A binder for this site has to satisfy several kinds of chemistry at once. The target, a cytoplasmic protein from an unclassified Emalynvirus, presents positively charged lysine and arginine, polar asparagines and histidines, and the nonpolar surfaces of proline, alanine and methionine, spread over helices and loops. The problem is to meet these groups from the fairly rigid frame of a 75-residue helical minibinder.

Target sequence: MQTFLVAPRNLDPKRLANQINECQSIWVALTEGRGYINHPATLMWDGYLIALAQYAVAMCEEHERRTMSTHALHENFRQRRAQGRLERPWWWGHAGLLESHRSNLIRKRAEWYLPRYPDTALGLPYLWPHTPTYTMRLSRSEYRRGGYHLPHTWGFSERTLEVFCGSW

Starting binder sequence: MTAEERLAREIERSIEQVRADFRQGKLNADQVRDALSSIYKRVAAGLLAGRLSSDVYGDLIEAITAVGQEVLDAQ

All structures and outcomes described here are computed predictions about the interface, not measurements.

At the start, the binder's third helix supplies most of the contacts, mixing acidic and hydrophobic side chains. Its second helix adds Arg33 and Tyr40, which meet the target loop running from Met68 to Ala72. Each round makes a swap in the running best, initially the starting design, and is judged against it.

The first round is A29V, in the binder's second helix, where Ala29 only grazes the target's Met68. Under this swap, the interface is predicted to become much stronger, and the variant becomes the running best. Val29 still only grazes Met68, but the binder's Ser37 gains a hydrogen bond to that residue's backbone. The larger side chain may subtly adjust how the helix sits, though its own contacts do not explain so large a gain.

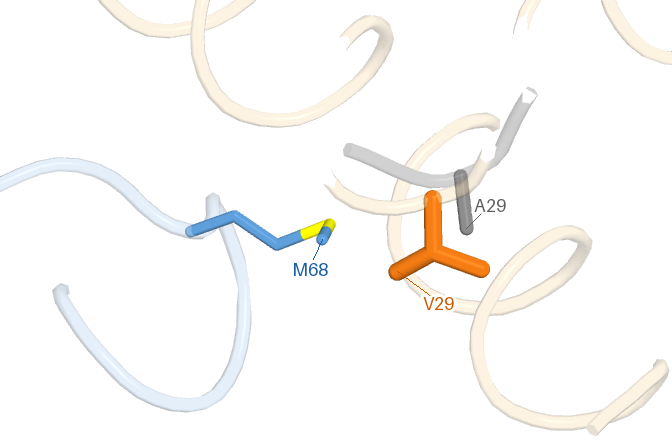
The A29V swap beside target Met68, with the old side chain in gray, the new one in orange and the target in blue. In every panel, a dashed line is a polar contact in that particular model; some don't hold up in repeat predictions, and the text doesn't count them.

Round two is I61L, in the third helix, where Ile61 rests against the target's Ala17 and His63. Versus the running best, this variant is probably a far weaker binder. It cannot be placed on the target with confidence. Leucine has the same atoms as isoleucine but branches one carbon farther out, which suggests that this spot depends on shape as well as hydrophobicity.

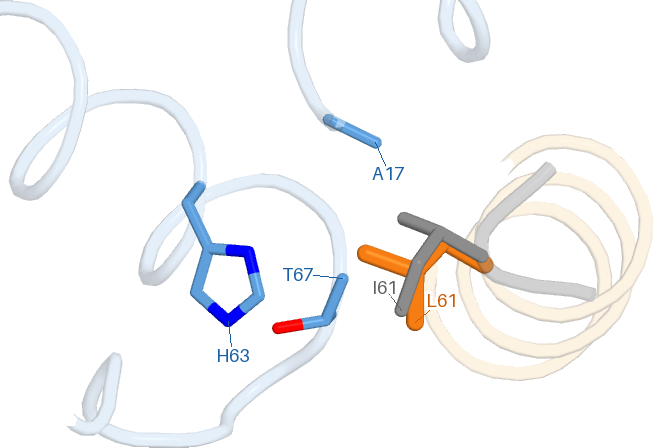
The I61L swap with target Ala17, His63 and Thr67.

Round three, A3D, puts an acid in the first helix, where Ala3 has no lasting contact with the target. Predicted binding remains comparable, and the running best keeps its alanine. Asp3 finds no steady partner either, so the position is presumably too remote to matter much.

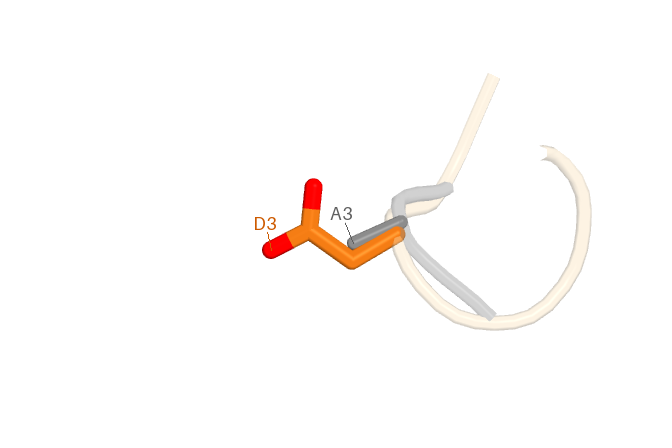
The A3D swap, with no target residue near enough to be drawn.

Round four is Y57W. Tyr57, in the third helix, lies against the target's Ala17. With tryptophan there, the interface is expected to become much weaker. No reliable bound arrangement emerges. Both residues are aromatic, but the fused rings of tryptophan may be too broad for the space that tyrosine occupies.

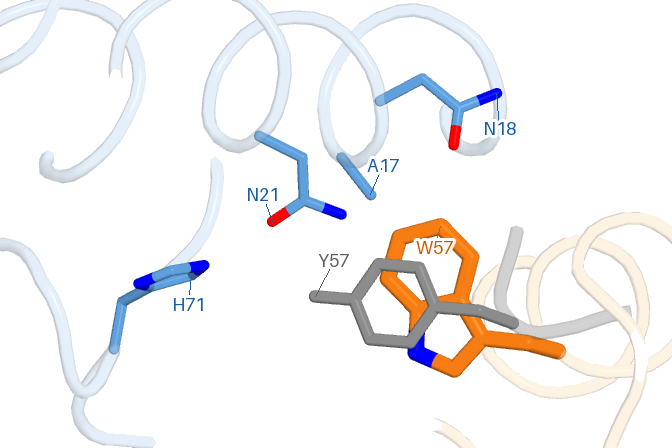
The Y57W swap with target Ala17, Asn18, Asn21 and His71.

In round five, D55Q replaces a third-helix aspartate that forms a salt bridge with the target's Lys14. The variant is predicted to be a much weaker binder than the running best, and its position on the target becomes uncertain. Glutamine is longer and neutral, so the likely cost is the loss of a negative charge placed close to the lysine.

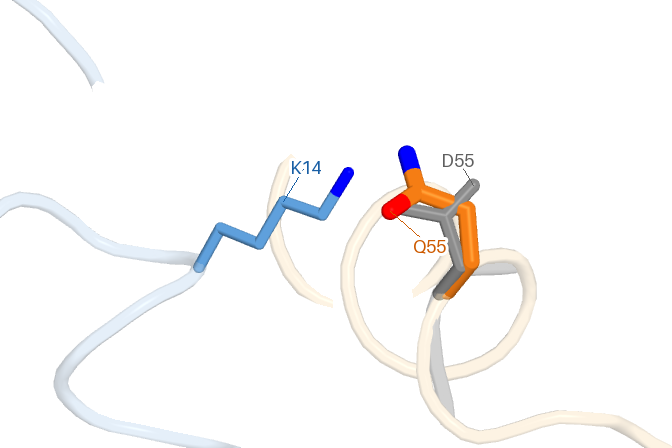
The D55Q swap with target Lys14.

Round six is R33L, in the second helix, where Arg33 leans on the target's Met68. Modelled binding deteriorates sharply, leaving no trustworthy complex to inspect. Leucine might seem a natural partner for methionine, but arginine also offers a nonpolar stretch, and its longer reach may be what this contact requires.

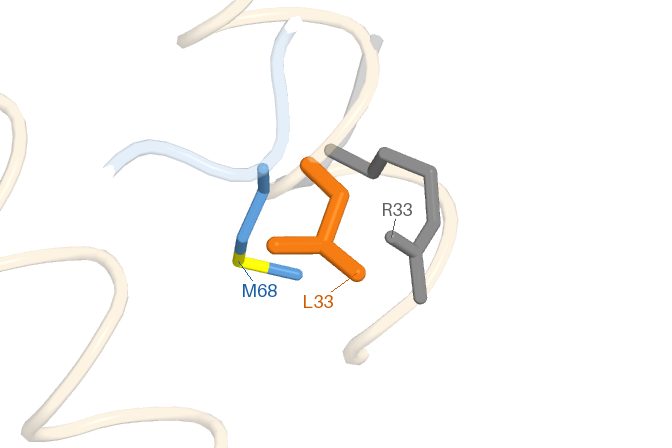
The R33L variant laid onto the earlier design's pose, with target Met68.

Round seven brings E62D to the third helix. Glu62 sits against the target's Pro13 and forms a salt bridge with its Arg109. Under E62D, the computed interface becomes far weaker, and the binder has no well-defined placement. Aspartate keeps the charge but is one methylene shorter, probably too short to both cover the proline and reach the arginine.

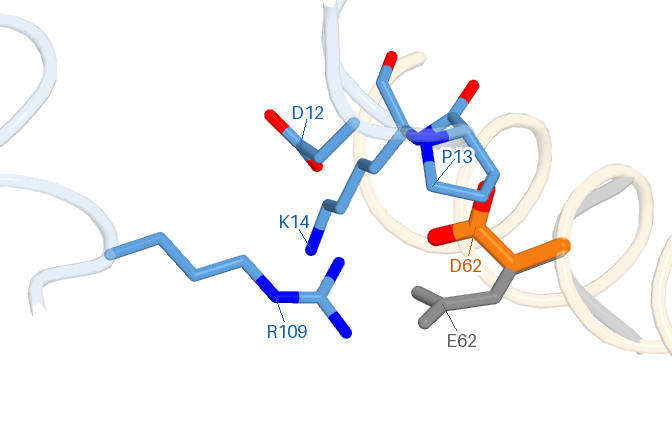
The E62D variant laid onto the earlier design's pose, with target Asp12, Pro13, Lys14 and Arg109.

Round eight, V29S, returns to the binder's Val29, which lightly brushes the target's Met68. Against the running best, the serine variant is predicted to be the weaker binder, so valine stays. Ser29 brushes Met68 too, but the hydrogen bond from binder Ser37 to the Met68 backbone disappears. Since valine outperforms both alanine and serine, some nonpolar bulk seems useful here, perhaps through an indirect effect on packing.

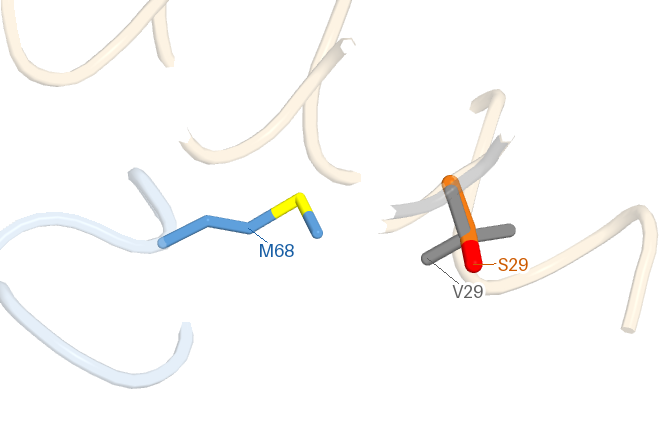
The V29S swap with target Met68.

Round nine is D59H. Asp59 lies a turn along the third helix from Asp55 and also forms a salt bridge with the target's Lys14. After the swap, predicted binding deteriorates greatly, with no dependable docking. Histidine is bulkier and mostly neutral, and it probably cannot stand in for a compact carboxylate next to the lysine.

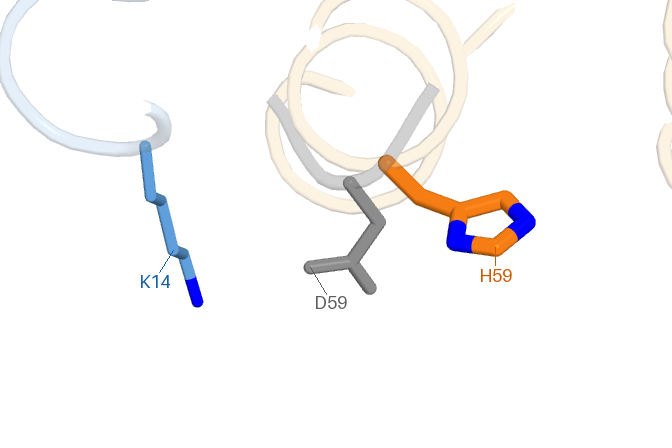
The D59H swap with target Lys14.

In round ten, V56T changes a third-helix valine that makes no consistent contact with the target. The interface is expected to become neither stronger nor weaker, and the swap is not carried forward. Thr56 is similar in shape and likewise has no steady partner. The bond from binder Ser37 to the target's Met68 backbone is lost here at no evident cost, a reason to doubt that it alone explains the effects at position 29.

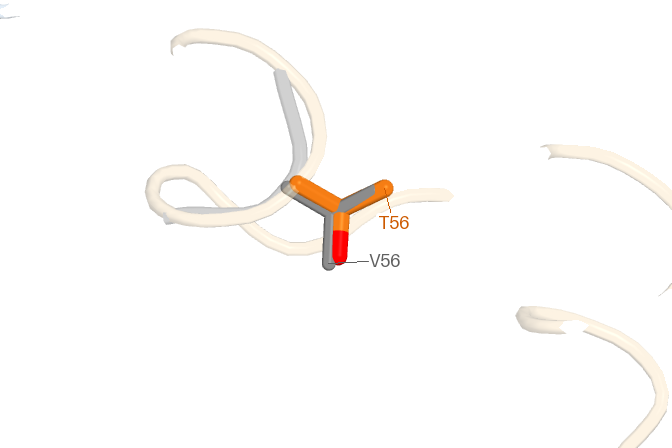
The V56T swap, with no target residue close enough to appear.

Round eleven is S54I. Ser54, early in the third helix, uses its backbone to hydrogen-bond with the target's Asn18. Compared with the running best, the variant is modelled as the weaker binder. Ile54 presses against target Asn18 and Asn21, and the hydrogen bond is gone. Covering polar amides with hydrocarbon is likely a poor exchange, and it shows that changing a side chain can cost a bond made by the backbone.

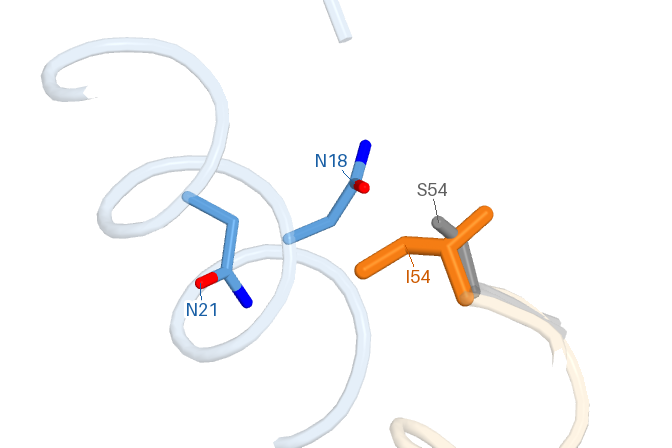
The S54I swap with target Asn18 and Asn21.

Round twelve, I61S, revisits the binder isoleucine that packs against the target's Ala17 and His63. Computed binding deteriorates markedly. Ser61 only skims target Ala17 and Thr67, and the contacts along the target loop rearrange. Binder Ser37 trades a backbone hydrogen bond to target Ser69 for packing against it. Binder Tyr40 gains a hydrogen bond to the loop's His71, but loses its packing on Ser69 and its bond to the Ala72 backbone. A small polar residue probably leaves a gap that shifts the fit. Together with I61L, this points to a need for both the bulk and the shape of isoleucine.

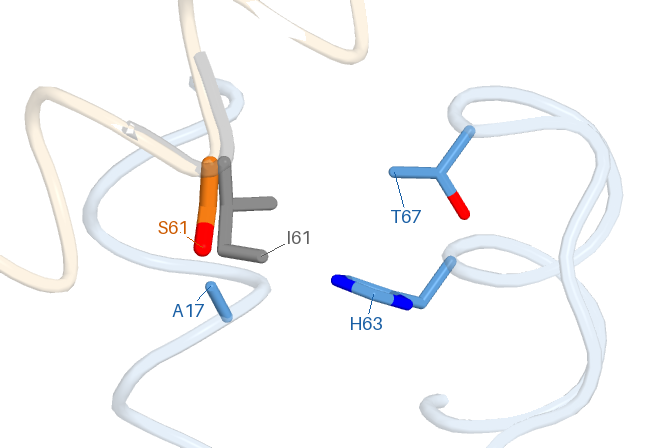
The I61S swap with target Ala17, His63 and Thr67.

Round thirteen is G68I. The binder's Gly68, in the third helix, makes only glancing contact with the target's Arg66 and Met68. Under G68I, the interface is predicted to become much weaker, and no convincing bound pose is found. A large side chain that branches right beside the backbone probably needs more room than the target leaves here.

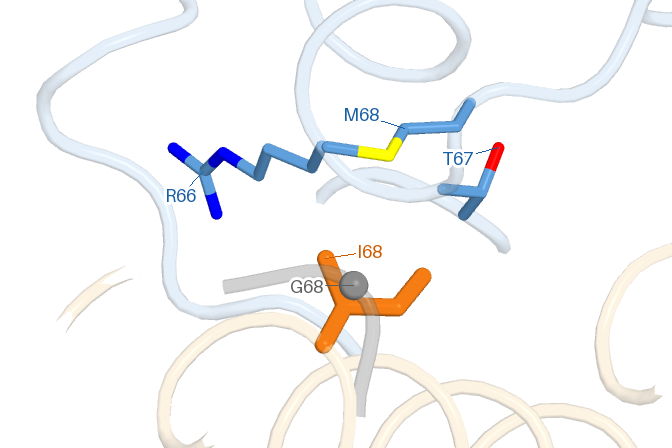
The G68I swap with target Arg66, Thr67 and Met68.

In round fourteen, D59E lengthens the binder's Asp59, a salt-bridge partner of target Lys14. Versus the running best, this variant is expected to be a far weaker binder. Its bound geometry is unresolved even though the charge is preserved. With histidine and glutamate both failing, the position appears to need a carboxylate at the distance that aspartate provides.

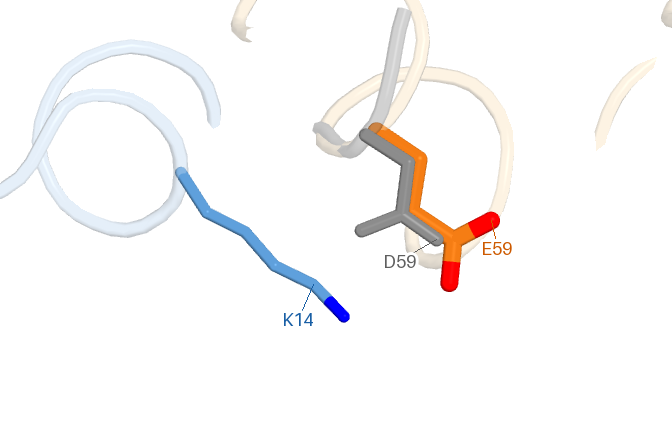
The D59E swap with target Lys14.

Round fifteen is D55P, at the other binder aspartate paired with target Lys14. Binding deteriorates steeply in the prediction, and the complex cannot be modelled with confidence. Like glutamine, proline removes the negative charge, which may be the shared cause. Its ring also restricts the backbone and could disturb the start of the third helix.

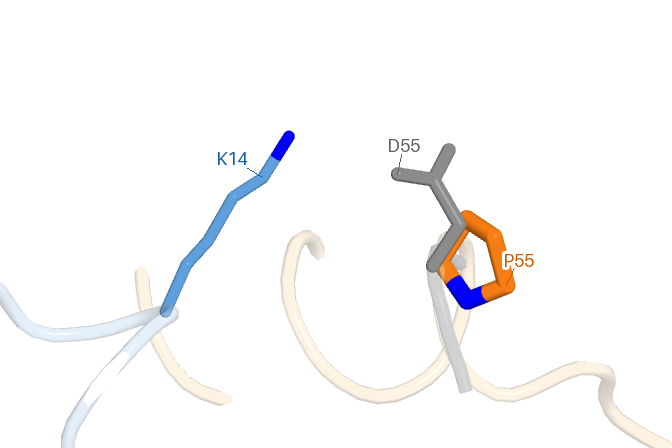
The D55P swap with target Lys14.

Round sixteen is L48Y, in the second helix, where Leu48 has no persistent contact with the target. Under this swap, the modelled interface becomes stronger, and L48Y joins A29V in the running best. Tyr48 forms a hydrogen bond with the target's Asn21. Its ring probably carries the hydroxyl out to an amide with which leucine's side chain cannot bond.

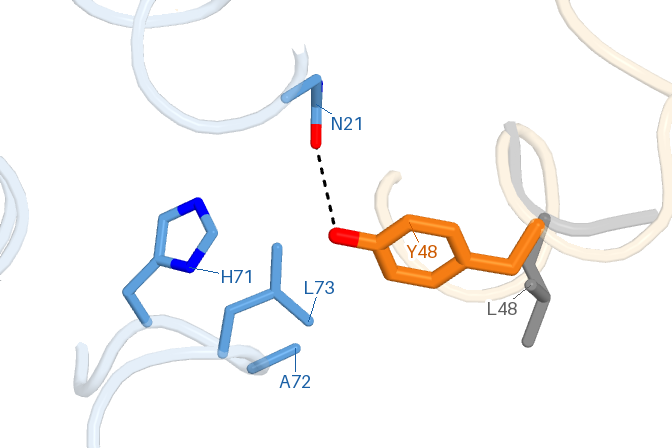
The L48Y swap with target Asn21, His71, Ala72 and Leu73.

Round seventeen, G68A, adds a methyl group to the binder glycine that just reaches the target's Arg66 and Met68. Versus the running best, the variant is predicted to be the stronger binder, and the swap is kept. Ala68 nestles against target Thr67 and Met68, while a backbone hydrogen bond from binder Leu36 to target Ser69 is lost. The methyl seems to fill a space too small for isoleucine, and alanine also generally supports a helix better than glycine does.

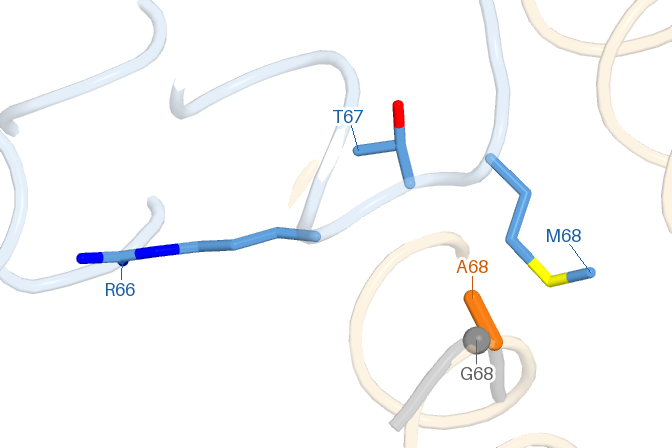
The G68A swap with target Arg66, Thr67 and Met68.

The best design overall is A29V+L48Y+G68A. Its interface is modelled with confidence, and it is predicted to bind far better than the starting design.

Final binder sequence: MTAEERLAREIERSIEQVRADFRQGKLNVDQVRDALSSIYKRVAAGLYAGRLSSDVYGDLIEAITAVAQEVLDAQ

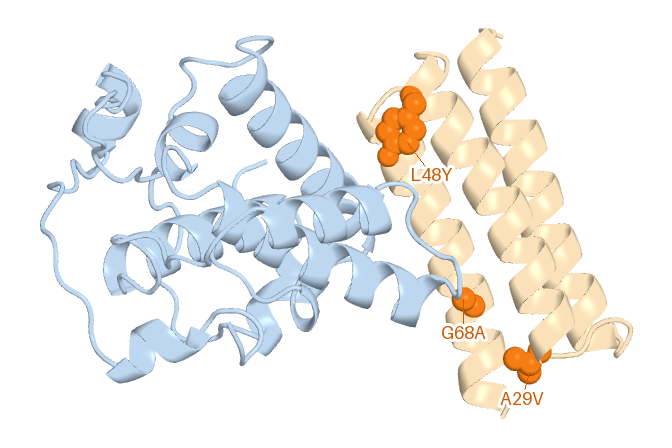
The whole final complex, with the target in pale blue, the binder in pale orange and the side chains changed by A29V+L48Y+G68A as orange spheres.

Against this target, the predictions favor a third helix with precisely placed acids: Asp55 and Asp59 for the target's Lys14, and the longer Glu62 for its Pro13 and Arg109. On the same helix, they favor Tyr57 and Ile61 over target Ala17, a small Ser54 whose backbone bonds to target Asn18, and a compact Ala68 against target Thr67 and Met68. The binder's Ile64, Thr65 and Leu72 add packing, though no swap tests them.

On the second helix, the preferred residues are a nonpolar Val29 and a long Arg33 near the target's Met68, with Tyr48 offering a hydrogen bond to its Asn21. Binder Ser37 and Tyr40, also untested, bond to the backbone of the target loop.

The predictions argue against removing the interface acids or changing their length, against shortening the binder's Arg33, against reshaping or shrinking its Ile61, and against bulky replacements at its positions 54, 57 and 68. Even conservative swaps fare badly at established contacts. What they favor is keeping those contacts intact and adding modest nonpolar bulk or a well-placed hydroxyl where the binder does not yet quite meet the target.